# Mutating a minibinder against a RES domain-containing protein

The target is a RES domain-containing protein from the Bacteroidota/Chlorobiota group.

Target sequence: MKRARRNTGASLVFGLLIERMTVYRLTKAAYADTAFRGSRGRGRWHEQGIPMVYAADQPATALLETLVHTGRADLVATDYVLFRIKLDEDAHVLTVPDESLPSNWQAWPWPASTQQIGTFWHEQHRSVALSVPSAVVPMQRNMLLNIQHPQFTALTIDGPTPSPVDTRLATDSPSL

Starting minibinder: MDDEEELEELLKKYRKAGNPKFEKFMKKYEEKAKKSPEGRETFKALLKVFLKFAKDEEEEKKQ

Backbone model:
């Protein structure tokens, strides 16, 4: 089955359509120089101690992920920067399809099920990237990046670019 | 098919695919599956993900 990626040109490898794609990481400006060292804590898709980098397939998804984590007041009070991570045709990407998701994958607190899926994938070094659904925007995808995978240093990372947040995200009353 | 039968069928497919590193990792979580319904659900999810990756690799070889 051929798989098409958005954003870039395409080449044919072993009958597969392989395309370049871009994913996005939003971080506080104060942490821009460590944005790709991986979290030392736990997340939805990794256990404590697994150095995982989270990115989103859209800048808006990255913003919404950040909003849920930090809250509206902190979001508008903090300077953010955006990174663009380009996965070329040689980058291996695997996907967790919706039909393979555990029933509690969106739970809070983050469930052991999704944490162990991401940890398992990371420890096996099967790909540099893993596409997973966003619990915040389920119609969209996040991308997990394994900074310990051999292909990671070959990814093109553009940025940081200042990414100001509209202050209306902090208001409780919608404007007309 | 009930949950125990589905788990047994998934285990058969996993072992037939034969990844020793994956088997060692999955053996760690098999014990959790015996202790709780949440552990069982987690183990089934890991097996489904492994089988999906293995199936995709096989389809790539056919091309």
């Amino acid at each position: 089955m051929k798989r098409a990626r958005r954003n870039t040109g395409a080449s044919l490898v072993f009958g597969l359509l392989i395309e370049r794609m871009t994913v996005y990481r939003l971080t506080k400006a104060a942490y821009a120089d460590t944005a790709f060292r991986g979290s030392r804590g736990r997340g939805r898709w990794h256990e404590q101690g697994i150095p995982m980098v989270y990115a989103a397939d859209q800048p808006a998804t990255a913003l919404l992920e950040t909003l849920v984590h930090t809250g509206r007041a902190d979001l508008v009070a903090t300077d953010y920067v955006l990174f663009r991570i380009k996965l070329d045709e040689d980058a291996h990407v695997l996907t967790v399809p919706d039909e393979s998701l555990p029933s509690n994958w969106q739970a809070w607190p983050w469930p052991a099920s999704t944490q162990q899926i991401g940890t398992f994938w990371h420890e096996q070094h099967r790909s540099v990237a893993l596409s997973v659904p966003s619990a915040v925007v389920p119609m969209q995808r996040n991308m997990l990046l394994n900074i310990q995978h051999p292909q990671f240093t070959a990814l093109t990372i553009d940025g940081p670019t200042p990414s100001p947040v509209d202050t209306r995200l902090a208001t409780d009353s919608p404007s007309l | 098919m009930d949950d125990e039968e589905e788990l047994e069928e998934l285990l058969k497919k996993y072992r037939k695919a034969g990844n020793p590193k994956f088997e060692k990792f999955m053996k760690k979580y098999e014990e959790k599956a015996k202790k709780s319904p949440e552990g069982r659900e987690t183990f089934k999810a890991l097996l489904k993900v492994f089988l999906k990756f293995a199936k995709d690799e096989e389809e790539e070889k056919k091309q």

All structures and binding effects described here are computed, not measured.

## Y29R

Binder Y29, in helix 2, packs against target Q116. With arginine in its place, affinity will probably increase. R29 hydrogen-bonds to Q116, suggesting that this amide favors a polar partner over a ring. The design becomes the parent sequence, the best so far and the basis for further mutation.

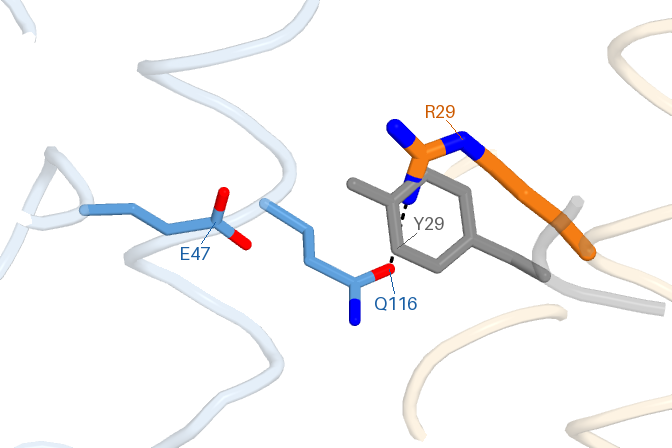
Y29R with target E47 and Q116, showing the old side chain in gray, the new in orange and target residues in blue. Here and below, any dashes link polar atoms that lie close in one sampled model; the text follows the consensus of the predictions, so the two can differ.

## F53W

Binder F53, in helix 3, lies against target L94, W121, R126 and L130. F53W yields a binder predicted to match the parent sequence. Tryptophan keeps these neighbors and hydrogen-bonds to the target's T95 backbone, but binder V49 loses target V96, perhaps offsetting the gain. F53 stays.

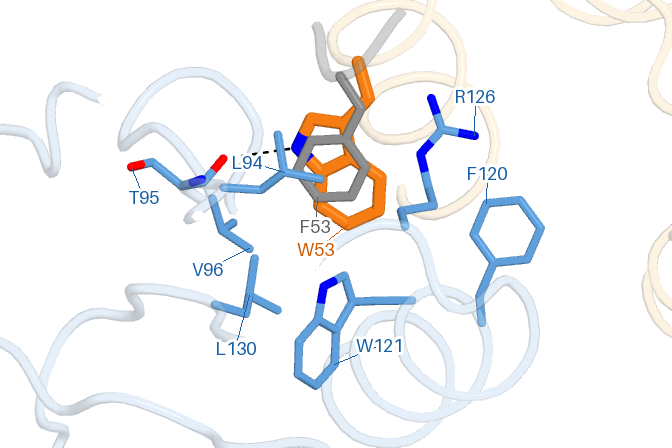
F53W with target L94, T95, V96, F120, W121, R126 and L130.

## D56N and E57K

In helix 3, binder D56 grazes target L94, and E57 forms a salt bridge with target R126. The predicted result of mutating both is a loss of binding. N56 remains peripheral, while K57 merely rests against R126. Exchanging an ion pair for like charges is the likely cost, and both mutations are dropped.

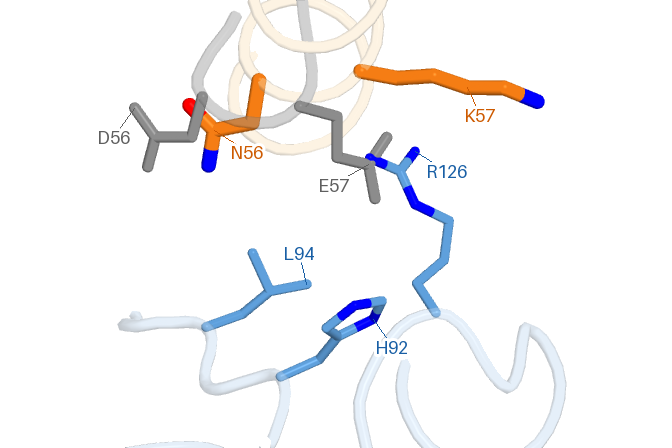
D56N and E57K with target H92, L94 and R126.

## E41H and F53D

Binder E41, in helix 3, brushes target S103, while F53 occupies the largely hydrophobic patch around target L94 and W121. For this variant, computed binding strength shrinks sharply. The binder shifts: H41 hydrogen-bonds to the target's S100 backbone, and D53 to target H92. D53 also pairs with target R126 but leaves W121 and L130, and binder R29 loses its hydrogen bond. The new polar contacts apparently cannot replace the ring's packing. Neither mutation is kept.

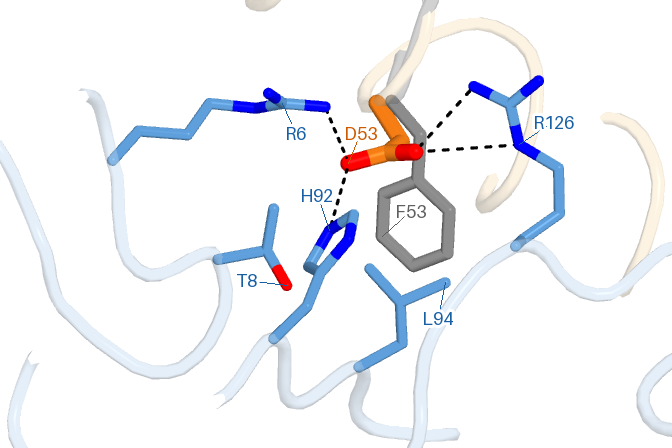
F53D, with the parent binder superimposed, and target R6, T8, H92, L94 and R126.

## R29Q

Binder R29 hydrogen-bonds to target Q116. With R29Q, the modelled hold on the target tightens. Glutamine keeps the bond and also packs against Q116, so the shorter, neutral side chain may fit more closely. This design becomes the parent sequence.

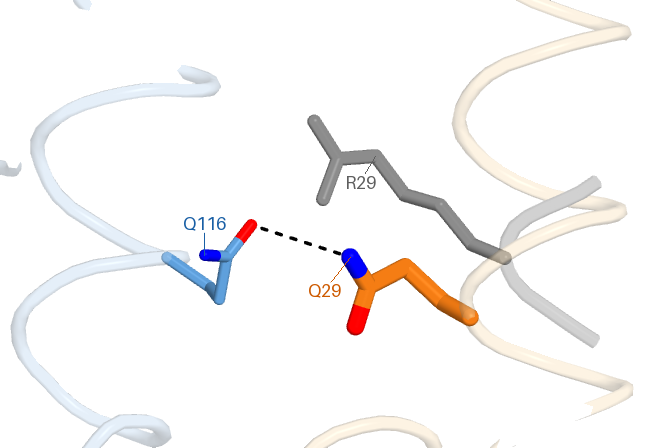
R29Q with target Q116.

## N19L and F53Y

Binder N19, in a loop, lightly touches target F120 and Q124, and F53 sits against target L94, W121, R126 and L130. With both mutated, predicted binding suffers badly. No reliable binding arrangement emerges, so contacts cannot explain the result. Either a poorly accommodated tyrosine hydroxyl or a disturbed loop could be responsible. Both mutations are discarded.

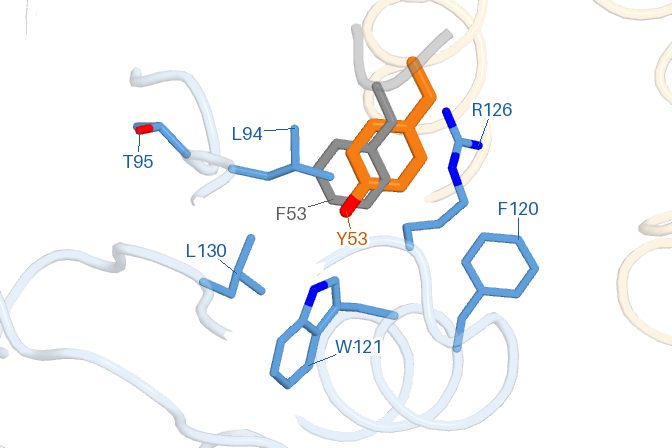
F53Y with target L94, T95, F120, W121, R126 and L130.

## E8K and F53W

Binder E8, in helix 1, has no stable target contact, and F53 still covers the patch around target W121. With these two mutations, affinity will probably increase. K8 also lacks a stable contact. W53 hydrogen-bonds to the target's T95 backbone and now reaches I117 and F120 as well. Broader packing may help, but F53W alone was neutral in an earlier parent sequence, so neither mutation can claim the credit. Both are carried forward.

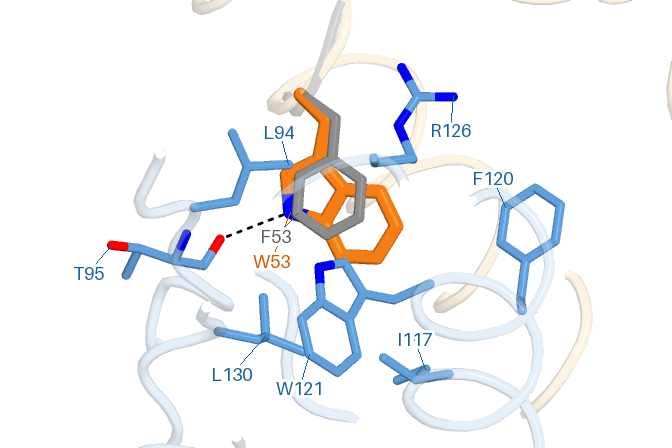
F53W with target L94, T95, I117, F120, W121, R126 and L130.

## E41K

Binder E41 now hydrogen-bonds to the backbone of target S103. E41K yields a binder computed to be about equivalent to the parent sequence. Lysine also bonds to S103 and packs against target P102 and N104, suggesting that this loop accepts either charge. E41 stays.

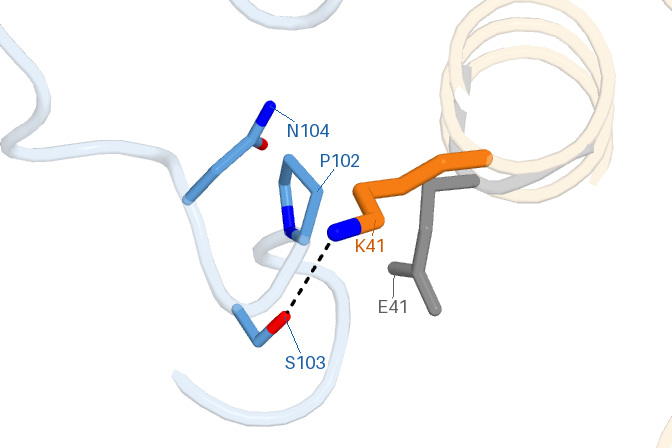
E41K with target P102, S103 and N104.

## L46I and F50I

In helix 3, binder L46 packs against target Q116, I117 and F120, and F50 against F120 and R126. The predicted result of two isoleucines is a loss of binding. I46 only skims Q116 and I117, while I50 keeps F120 but loses R126. Side chains that branch near the backbone probably reach this surface less well. Neither is retained.

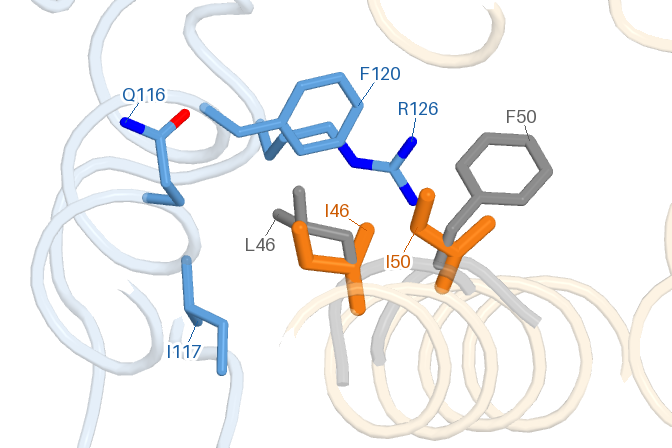
L46I and F50I with target Q116, I117, F120 and R126.

## F22D and E41Q

Binder F22, in helix 2, rests against target F120, E123 and Q124, and E41 bonds to the target's S103 backbone. For this variant, modelled binding strength grows. D22 still touches F120 and forms a salt bridge with target R126. Q41 packs against target P102 and hydrogen-bonds to N104, while binder E38 engages target A112. These gains plausibly outweigh the packing lost at binder M26, A45 and L46, though the two mutations cannot be judged separately. Both enter the parent sequence.

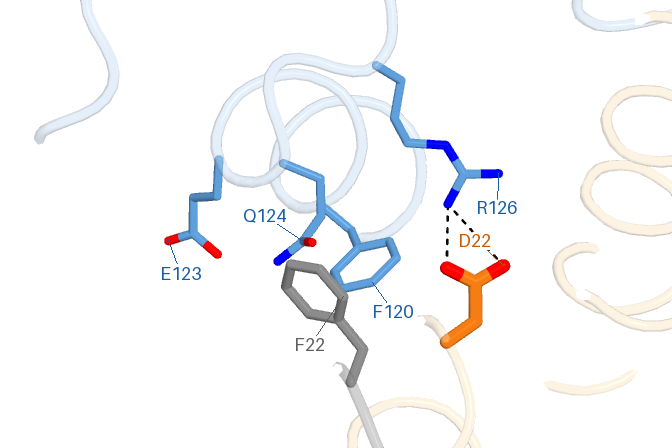
F22D with target F120, E123, Q124 and R126.

## K52H and D56K

In helix 3, binder K52 leans on target P97, while D56 has no lasting target contact. With this pair, the predicted hold is essentially unchanged. H52 still meets P97 and K56 finds no steady partner, which may explain the indifference. The parent sequence stands.

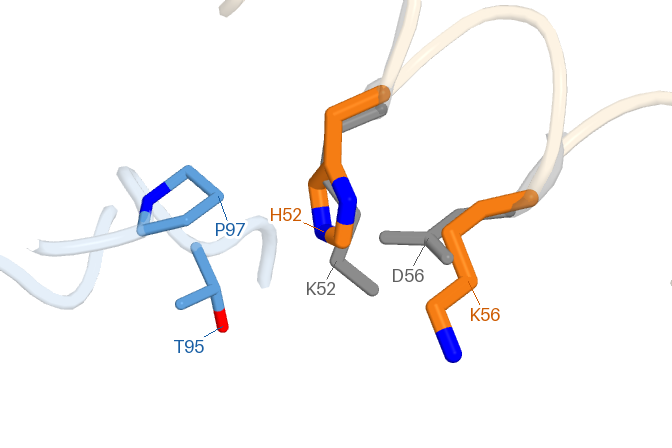
K52H and D56K with target T95 and P97.

## K52H

Here only binder K52, the neighbor of target P97, is mutated. Computed binding is practically unaffected. Histidine preserves the packing, so the contact appears not to need lysine's charge. K52 stays.

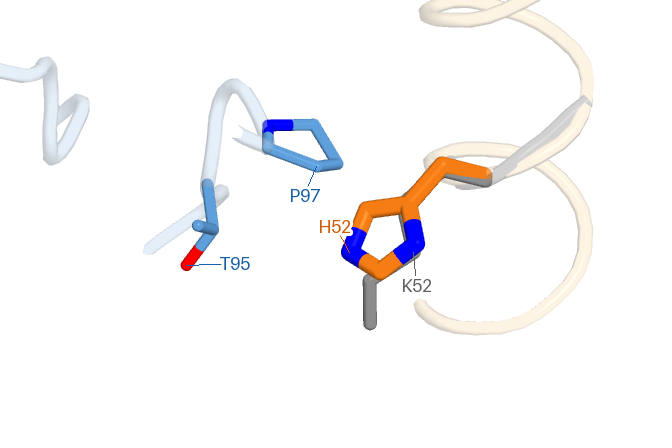
K52H with target T95 and P97.

## F25M and F50L

Binder F25 in helix 2 and F50 in helix 3 both pack against target F120. With both replaced, affinity will probably fall steeply. M25 and L50 still touch F120, but binder E38 loses target A112. Aliphatic side chains may be poor substitutes for rings around this aromatic residue. Both mutations are dropped.

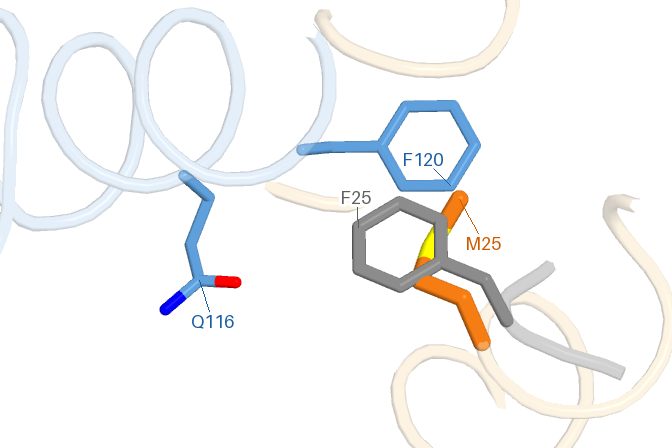
F25M with target Q116 and F120.

## E30Q and K52H

Binder E30, in helix 2, makes no persistent target contact, and K52 adjoins target P97. These mutations yield a binder expected to be on a par with the parent sequence. Q30 gains no partner and H52 keeps P97, leaving the interface much as it was. Neither is adopted.

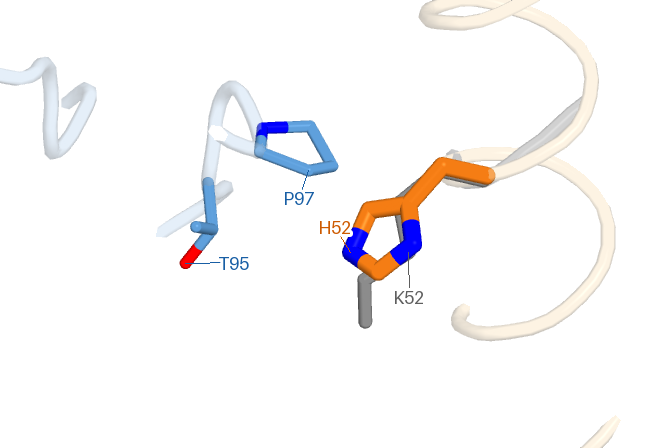
K52H with target T95 and P97.

## T42I and V49E

In helix 3, binder T42 hydrogen-bonds to the target's S113 backbone and packs against S113 and Q116, while V49 meets target V96 and I117. The predicted result for this variant is a large loss of binding. The binder docks differently, with I42 against target P102 and S113, and E49 against target F14. Removing a hydroxyl and placing a charge at a hydrophobic contact could each disfavor the original arrangement. Both mutations are discarded.

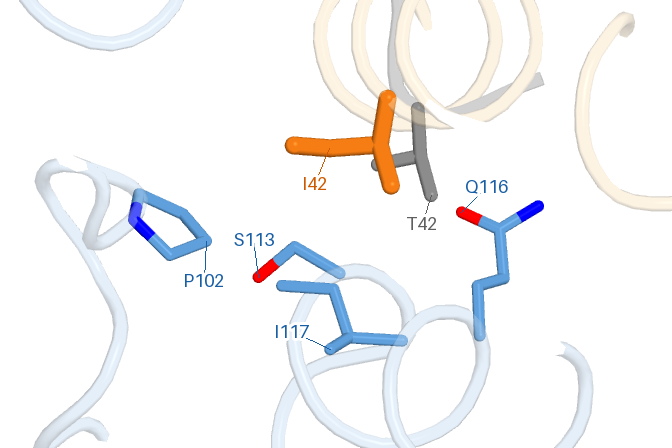
T42I, with the parent binder superimposed, and target P102, S113, Q116 and I117.

## F25M and E38D

Binder F25 packs against target F120, and E38, in helix 3, touches target A112 and hydrogen-bonds to its backbone. For this pair, computed binding strength shrinks greatly. M25 spreads across target F120, E123 and Q124, but D38 leaves A112 and only brushes target N104. Aspartate may be too short, although the missing ring could matter as much. The parent sequence stands.

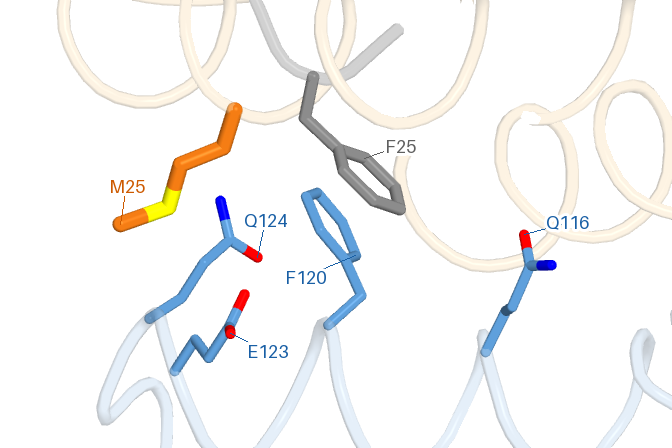
F25M with target Q116, F120, E123 and Q124.

## E38Y and K48S

Binder E38 bonds to the target's A112 backbone, and K48, in helix 3, packs against target S100. With both mutated, the modelled hold loosens markedly. S48 keeps S100 and adds a hydrogen bond to it, but Y38 leaves A112 and scarcely reaches target N104. Binder T42 also loses its bond to target S113. Losing these backbone attachments is the likely cost, and neither mutation is kept.

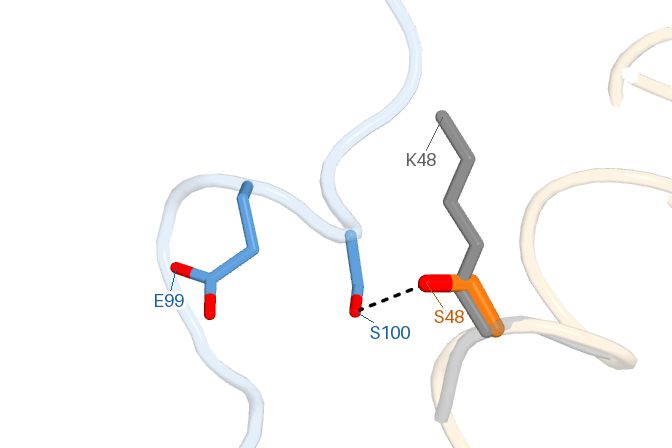
K48S with target E99 and S100.

## What the target wants from a binder

The best design carries E8K, F22D, Y29Q, E41Q and F53W. It is predicted to bind far better than the starting minibinder, through a confidently modelled interface.

Final sequence: MDDEEELKELLKKYRKAGNPKDEKFMKKQEEKAKKSPEGRQTFKALLKVFLKWAKDEEEEKKQ

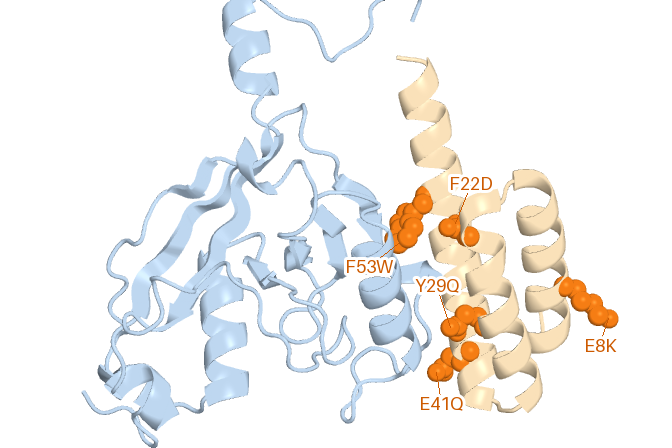
The final complex, with the target in pale blue, the binder in pale orange and side chains that differ from the start as orange spheres.

The predictions favor a hydrophobic center: binder F25 and F50 against target F120, L46 and V49 against target I117, and tryptophan or phenylalanine at binder position 53 against target L94, W121 and L130.

Around it they favor polar partners. Glutamine at binder position 29, facing target Q116, has the clearest support because it was changed alone. Binder D22 and E57 pair with target R126, E38 and T42 bond to the target backbone at A112 and S113, and Q41 meets target N104. Binder positions 30, 52 and 56 appear tolerant.

The predictions disfavor removing the rings around target F120, isoleucines at binder positions 46 and 50, acids at 49 or 53, tyrosine at 53, lysine at 57, and replacing E38 or T42. Each of these warnings comes from a double mutant, so the blame on any single residue remains an inference.